# An antibody Fv against a bacterial MmcQ-like protein

The target is a bacterial MmcQ-like protein with this sequence: MTKTSELSGKDVQGVATRVANGLPDVTQTQAFGPGYEVFKVRGKVFAMTTEVLGEKILTVKCDPDRAQMLCDTHESINPGYHMNKRHWISLGGGPKIDRELVEDLVRSAYELVVESLPKADRPKRAE

The starting design is an antibody Fv with these heavy and light variable domains: VH: QITLKESGPTLVKPTQTLTLTCTVSGFSLTEYNVNWIRQPPGKALEWLGVILSNSETEYNAAFMSRLTITKDNSKNQVVLTMNNMDPVDTATYYCARSGGGFSARVFDYWGQGTLVTVSS VL: DIQMTQSPSSLSASVGDRVTITCKASQDIDAFLAWYQQKPGKAPKLLIYDAETRETGVPDRFSGSGYGTDFTFTISSLQPEDIATYFCQQADDLPLTFGQGTKLEIK

This is the structural model for those sequences.
């Protein structure tokens, strides 16, 4: 069996951090206090990492239909931790959680937030 | 018990510098953010700025040229300095806690406020 | 700056009435919206954050809803102690901004 690289919570956060910081005009701050890393584009939050009761999680903005499907099909994906439950998801490491999924979720969150910006305020396209 | 209390002068002359101190209790300034917000009489609240748990600051651009927020974590004090006061700056000044997770930009505990009057 | 526009600016209602206040953001703020109660001479008190989440200790009669630009705050059955000014605050982008408030009075 080709092992799908199931990620730990630490790996989920590491992948998310690397992807987020490679995106145009992204900043990373501890605006939510110690232990929270908040990723913003043009001042708007699209992703965050923290630890809850010993579990390392990633929280990202997500299309509502996709968020529902992911929560239904992935044990480690839940509605957003202290975020809007329809438009945000939180995930730790676990079954079906691999690098490709985490990368796609972070990029998708970034695009959703960029699309909510006035056109004049949007980042230049990454090449 | 979480408390915040503003202290400082209540009367300031035009052009003078206002200095207000927010003394906090029941939480650590290394874990939570402290904001300064003011309310001119009969008007909406105005956010002035924040000092974050990591001591970085964010200011409202409308006030940024004359506003400084500092803190001393060991003394549980956050200090607002606002230069070149004008009668339009007459307001009740509040310090308020934010941060500690999901509530980073929502103000869960407020001081009682202090009215600062700017008048000749 | 994101402007927050509340409606109505004042409201008179009877005890037991359902009260509804709206808040509109000048741009999409997700669900990053809070509601506060301010009684005369007092500091504001947080009631609702994330558009719909009640703060600890806030009675069930207070609720919030909305996403994007249009938000609603509801008191399901008005009580005498609810006389206050209510206002929204967006928590999405700096500078943080507040609605101008809705003054609620009892008939």

Residues are numbered sequentially along each chain, without an antibody numbering scheme. All structures and shifts in binding are computed predictions, and none has been checked by experiment.

The site consists largely of target loops and the strands beside them. The heavy chain faces the loop from target Gln30 to Tyr36, which offers both nonpolar surface and backbone groups for hydrogen bonding. The light chain faces a more polar region that includes target Lys44, Lys61 and the stretch from His82 to Trp88. Each mutant is built on, and compared with, the working design, meaning the best design so far.

## The light chain around target Lys44

The first mutant, light D28E, is predicted to bind worse. In the working design, light Asp28 of CDR-L1 hydrogen-bonds through its backbone to target Lys44 and rests against target Ser116. Glutamate keeps the charge and adds a methylene group, so charge alone does not seem to define this position. The mutant cannot be placed reliably on the target, which leaves a poor fit of the longer side chain as only a guess. Asp28 stays.

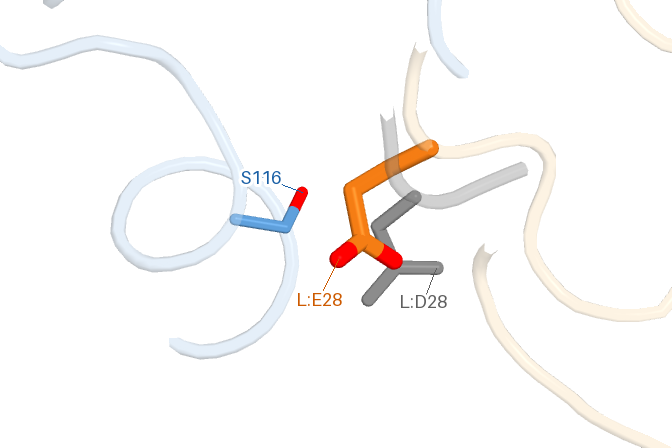
Light D28E is shown near target Ser116, with the old side chain in gray, the new one in orange and the target in blue. These views use one predicted model apiece and draw its polar contacts as dashes; a bond that most other predictions lack is treated as absent in the text.

Light D28W, at the same position, is predicted to diminish binding greatly. Again the modelled complex is too uncertain to show what becomes of the contacts with target Lys44 and Ser116. Tryptophan removes the charge and adds a bulky ring system. Both replacements are larger than aspartate and the larger fares worse, which suggests that room here is limited. The change is dropped.

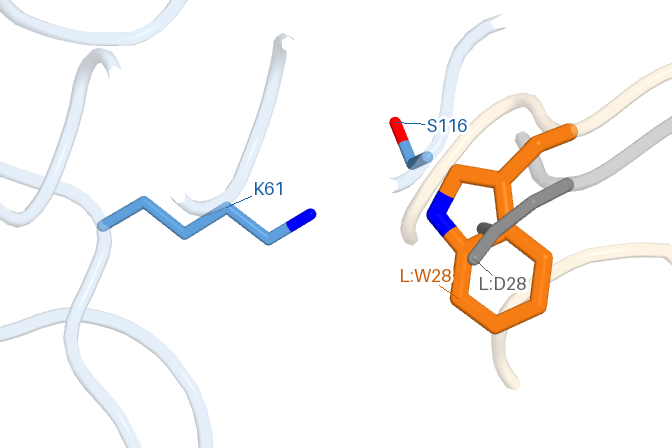
Light D28W is shown with target Lys61 and Ser116.

Combining heavy L52I with light D92E gives a mutant predicted to bind worse. Beforehand, heavy Leu52 in CDR-H2 only grazes target Ala31, while light Asp92 in CDR-L3 lies against target Lys44 and forms a salt bridge with it. A longer acid might misalign that pair, and isoleucine, which branches closer to the backbone, might disturb its own loop. With no dependable structure and two changes at once, the cause is unresolved. Neither is kept.

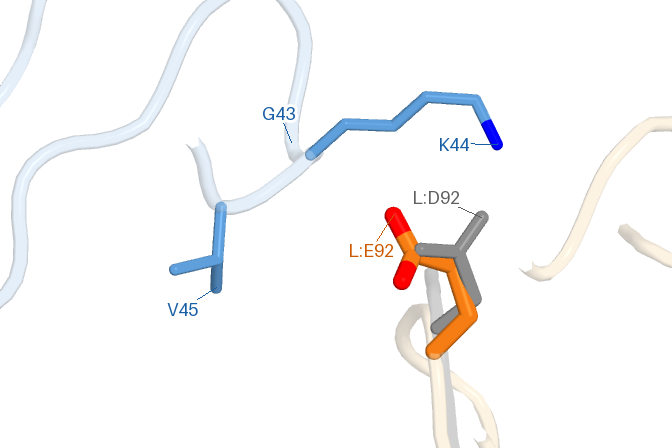
Light D92E is shown with target Gly43, Lys44 and Val45.

## CDR-H2 and the target loop around Ala31

Heavy L52Y together with heavy E58R is predicted to diminish binding. Tyrosine settles against target Ala31 more fully than leucine does, whereas arginine gives up the faint contact between heavy Glu58 and target Lys40 and finds no lasting partner. Elsewhere, heavy Phe102 gains contact with target Met83, and light Glu52 gains a hydrogen bond to target Asn84 and a salt bridge to target Arg86, but light Asp28 leaves target Ser116.

Swapping a negative charge for a positive one near a lysine could be costly, although the pairing prevents a firm attribution. New contacts do not guarantee a better prediction, and both changes are set aside.

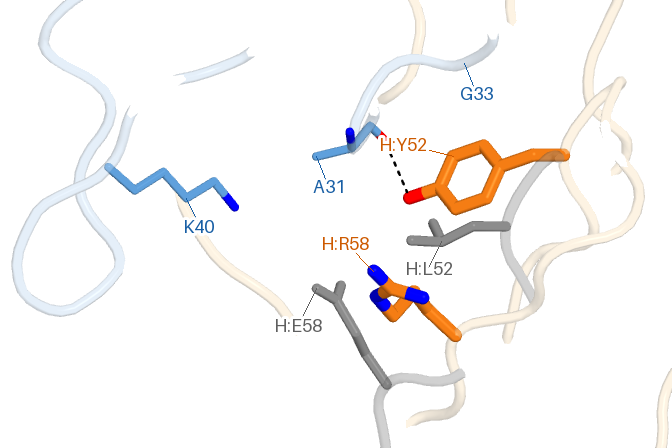
Heavy L52Y and E58R are shown with target Ala31, Gly33 and Lys40.

Heavy S53W is predicted to boost binding greatly. The small serine in CDR-H2 reaches only target Pro34. Tryptophan spreads across target Gln30, Gly33 and Pro34, and hydrogen-bonds to the backbone of Gln30. The likely reason is that an indole suits this kind of loop: glycine leaves the backbone accessible, proline offers a nonpolar ring to lie against, and the indole NH can donate a hydrogen bond. This mutant becomes the working design.

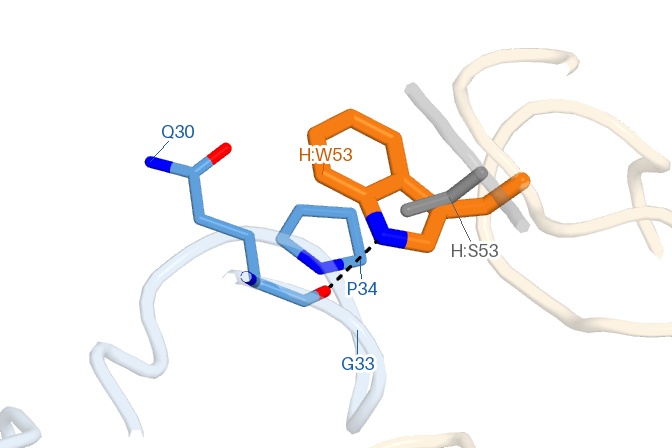
Heavy S53W is shown with target Gln30, Gly33 and Pro34.

## The light chain and CDR-H3 around target His82 to Trp88

With light E52T, predicted binding is about the same. In the working design, light Glu52 of CDR-L2 forms a salt bridge with target Arg86, while the shorter, neutral threonine has no persistent contact with the target. The bridge therefore seems to contribute little, as often happens when water competes for both charges. Glu52 is retained.

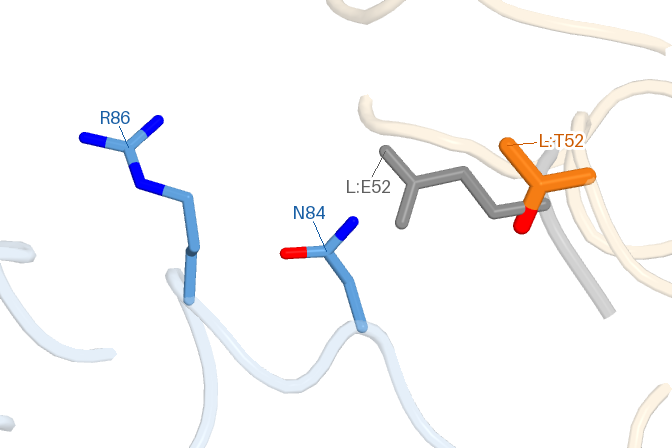
Light E52T is shown with target Asn84 and Arg86.

The mutant carrying heavy A104G and light A31D is predicted to bind worse. Heavy Ala104 in CDR-H3 sits against target Phe32, and glycine, lacking the methyl group, hardly reaches it. In CDR-L1, the new aspartate keeps alanine's contact with target Asn84 and adds a hydrogen bond to its backbone, but neighbouring light Asp30 loses its hydrogen bond to target Trp88. Reduced packing, a more flexible CDR-H3 or repulsion between adjacent acids could each contribute. Neither change is carried forward.

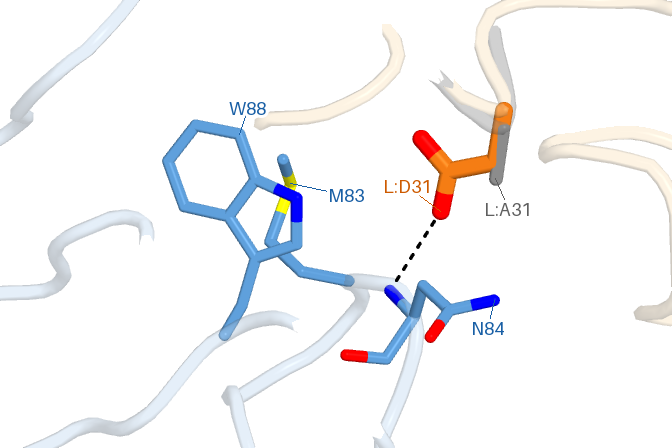
Light A31D is shown with target Met83, Asn84 and Trp88.

Heavy G101Y leaves predicted binding essentially unchanged. Glycine at this CDR-H3 position makes a backbone-to-backbone hydrogen bond with target Phe32. Tyrosine instead lies against target Tyr36 and hydrogen-bonds to it through its own backbone. This looks like an even trade of one interaction for another, and the working design keeps Gly101.

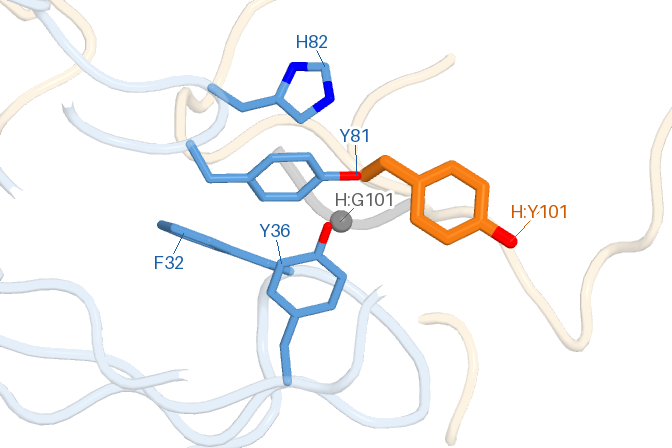
Heavy G101Y is shown with target Phe32, Tyr36, Tyr81 and His82.

Light E52D is predicted to make no appreciable difference to binding. Aspartate preserves the negative charge but has a shorter reach, and the salt bridge to target Arg86 disappears with nothing stable in its place. Threonine and aspartate both give up this bridge at no evident cost, which strengthens the inference that it is dispensable. The change is not adopted.

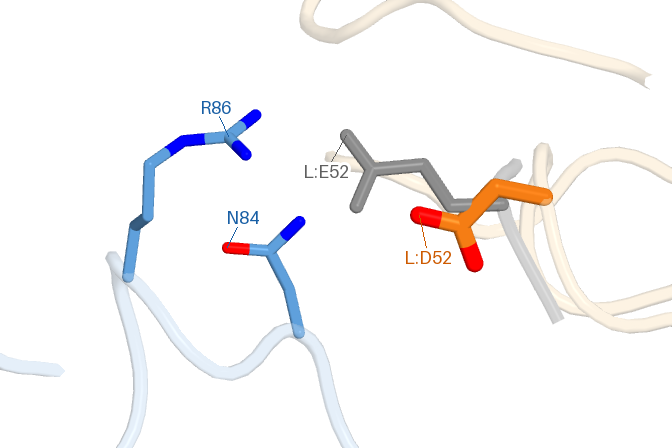
Light E52D is shown with target Asn84 and Arg86.

The heavy F102Y mutant is predicted to bind about as well as the working design. Either ring at this CDR-H3 position rests on target His82, and in the mutant light Glu52 also picks up a hydrogen bond to target Asn84. The added hydroxyl appears to be tolerated without offering an advantage, so Phe102 remains.

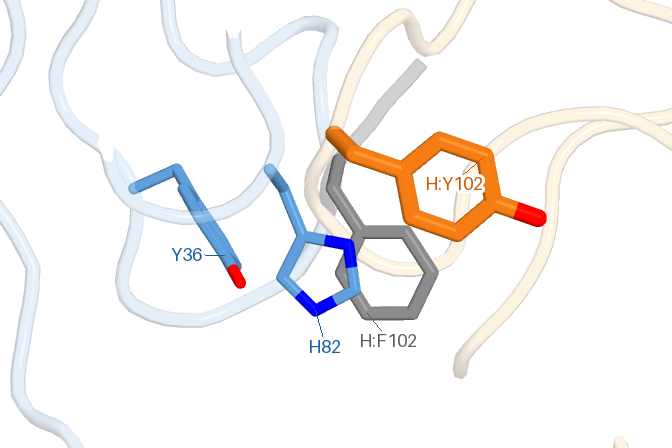
Heavy F102Y is shown with target Tyr36 and His82.

Pairing light A31D with light D50I is predicted to diminish binding. Light Asp31 stays against target Asn84 and hydrogen-bonds to it. Light position 50, in CDR-L2, is peripheral either way: aspartate brushes target His82 and Met83, and isoleucine brushes His82 and Asn84.

Once more, light Asp30 loses its hydrogen bond to target Trp88. Both mutants containing A31D share this loss, which casts suspicion on that change, although it is never tested alone. The working design stays as it is.

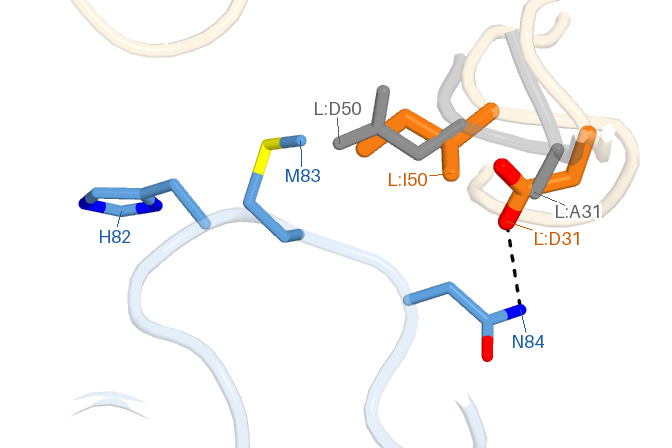
Light D50I and A31D are shown with target His82, Met83 and Asn84.

## CDR-H3 and CDR-H1 near target Phe32 to Tyr36

Heavy S98A is predicted to boost binding. Neither serine nor alanine at this position near the base of CDR-H3 makes sustained contact with the target, and the mutant even loses a backbone hydrogen bond between heavy Gly100 and target Phe32. The contacts do not explain the gain, though an effect on the loop's preferred shape is possible. S98A joins S53W in the working design.

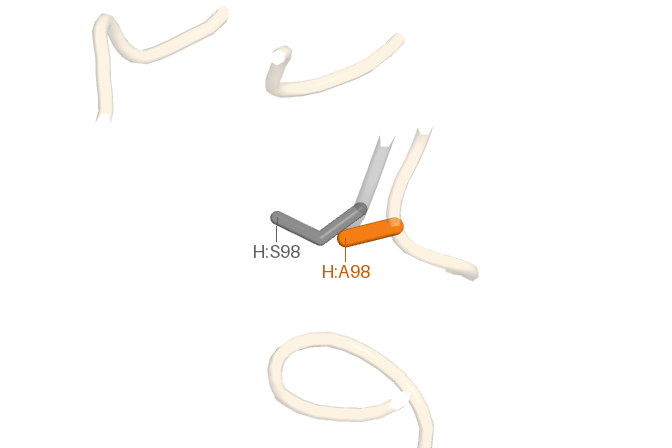
Heavy S98A is shown, with no target residue close enough to be drawn.

For heavy E31S, predicted binding holds roughly level. Glutamate and serine at this CDR-H1 position both merely skim target Pro34. Removing the charge and shortening the side chain probably matter little because the residue lies at the rim of the interface. Glu31 is kept.

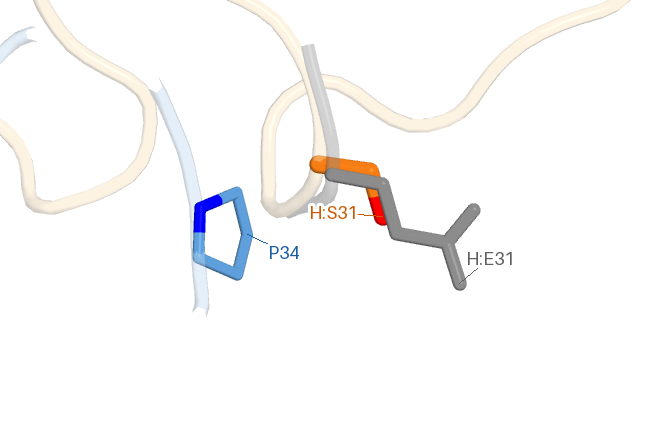
Heavy E31S is shown with target Pro34.

A mutant with heavy G100L and heavy R105N, both in CDR-H3, is predicted to bind better. Glycine has only glancing contact with target Phe32 and Tyr36, whereas leucine lays a nonpolar side chain against Tyr36. Arginine touches target Phe32 but also holds its positive charge close to target Lys40, and the neutral asparagine makes no regular contact with the target. In addition, light Phe32 gains contact with target Val45.

Added packing and relief of charge repulsion are both plausible explanations, and their shares cannot be separated. Both changes enter the working design.

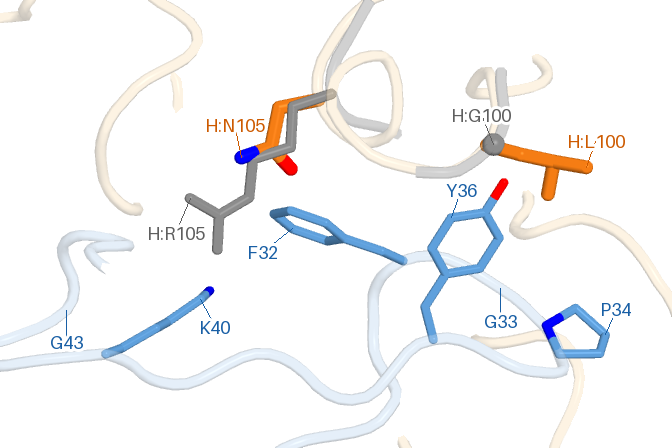
Heavy G100L and R105N are shown with target residues including Phe32, Tyr36 and Lys40.

## CDR-H2 together with CDR-L1 and CDR-H3

Heavy W53Y combined with light D30F is predicted to diminish binding sharply. Tyrosine preserves tryptophan's hydrogen bond to the backbone of target Gln30 and still covers Gly33 and Pro34, but no longer packs against Gln30. Light Asp30 has a salt bridge to target Lys61 and a hydrogen bond to target Trp88. Phenylalanine can make neither, and instead leans on target Lys61, Val113 and Ser116. Heavy Phe102 also parts from target Phe32, and light Phe32 from target Val45.

Losing the aspartate's polar interactions is a reasonable explanation, but the smaller ring at heavy position 53 may matter too. Both changes are discarded.

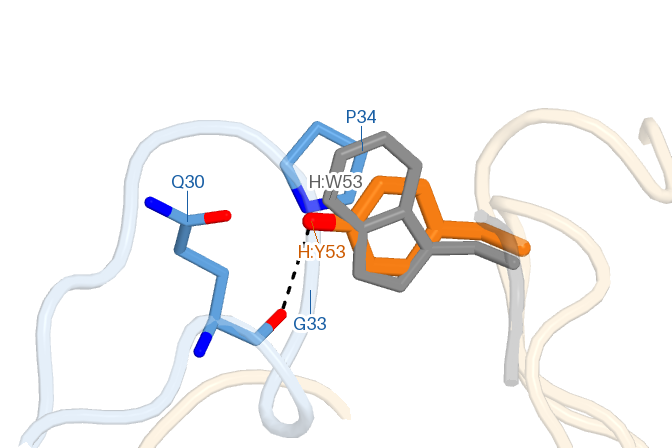
Heavy W53Y is shown with target Gln30, Gly33 and Pro34.

With heavy W53S and heavy A104G, the mutant is predicted to bind far worse. Serine retains none of tryptophan's hold on target Gln30, Gly33 and Pro34, and glycine loses alanine's contact with target Phe32. Heavy Phe102 shifts from target Phe32, Val45 and Trp88 to His82, while light Tyr67 gains contact with target Asn84. Given the large predicted benefit of S53W alone, its reversal probably accounts for much of the loss, and A104G may add to it. Neither is kept.

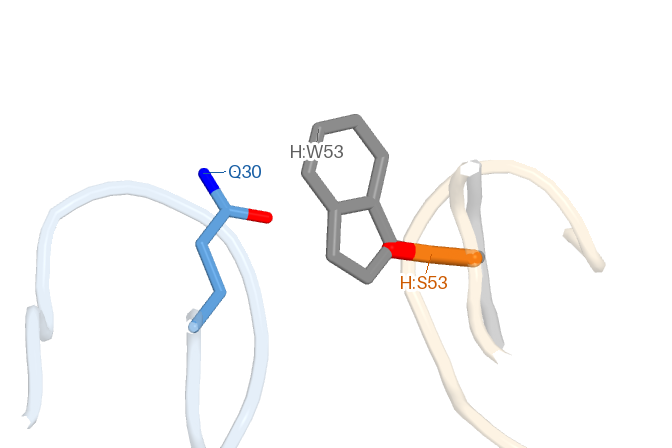
Heavy W53S is shown near target Gln30, with the old binder laid onto the new pose.

## The whole interface

The best design of the series carries heavy S53W, S98A, G100L and R105N with an unchanged light chain. It is predicted to bind far better than the starting design, and its interface is modelled with confidence.

Its sequence is: VH: QITLKESGPTLVKPTQTLTLTCTVSGFSLTEYNVNWIRQPPGKALEWLGVILWNSETEYNAAFMSRLTITKDNSKNQVVLTMNNMDPVDTATYYCARAGLGFSANVFDYWGQGTLVTVSS VL: DIQMTQSPSSLSASVGDRVTITCKASQDIDAFLAWYQQKPGKAPKLLIYDAETRETGVPDRFSGSGYGTDFTFTISSLQPEDIATYFCQQADDLPLTFGQGTKLEIK

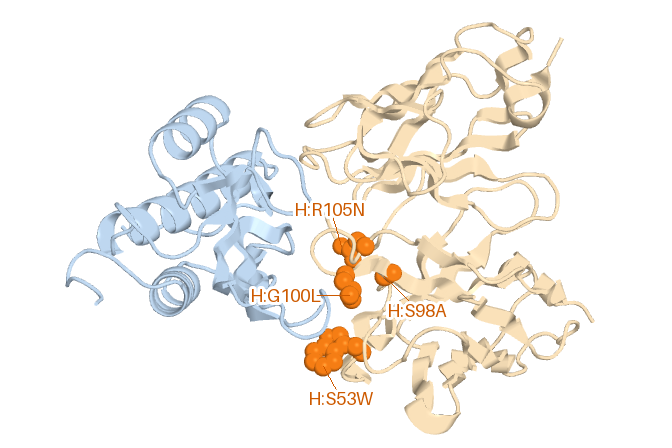
The whole final complex is shown with the target in pale blue, the binder in pale orange and the side chains that differ from the start as orange spheres.

On the heavy chain, the predictions favor nonpolar coverage of the target loop from Gln30 to Tyr36, together with hydrogen bonds to its backbone. Tryptophan at heavy position 53 has the clearest support. Around it, heavy Asn33 and Gly101 bond to the target backbone, while heavy Leu52, Ala104 and Leu100 meet target Ala31, Phe32 and Tyr36, respectively. Heavy Phe102 sits among target Phe32, Val45, Met48, Thr59, Met83 and Trp88, a setting suited to an aromatic ring. Alanine is preferred to serine at heavy position 98, and heavy Leu100 and the neutral Asn105 are favored as a pair.

On the light chain, the favored design presents short acids to the target's lysines: Asp30 pairs with Lys61 and bonds to Trp88, Asp92 pairs with Lys44, and Asp28 meets Lys44 through its backbone. Aromatic residues complete this side, with light Phe32 on target Val45, Met83 and Trp88, and light framework Tyr67 hydrogen-bonding to target Lys61 and His87. Light position 52 and heavy position 31 appear tolerant of the changes tried.

The predictions argue against enlarging light Asp28 or shrinking heavy Trp53 to serine. With less certainty, because the evidence comes from paired changes, they also disfavor an aromatic ring at light position 30, an acid at light 31, a longer acid at light 92, glycine at heavy 104 and positive charge near target Lys40.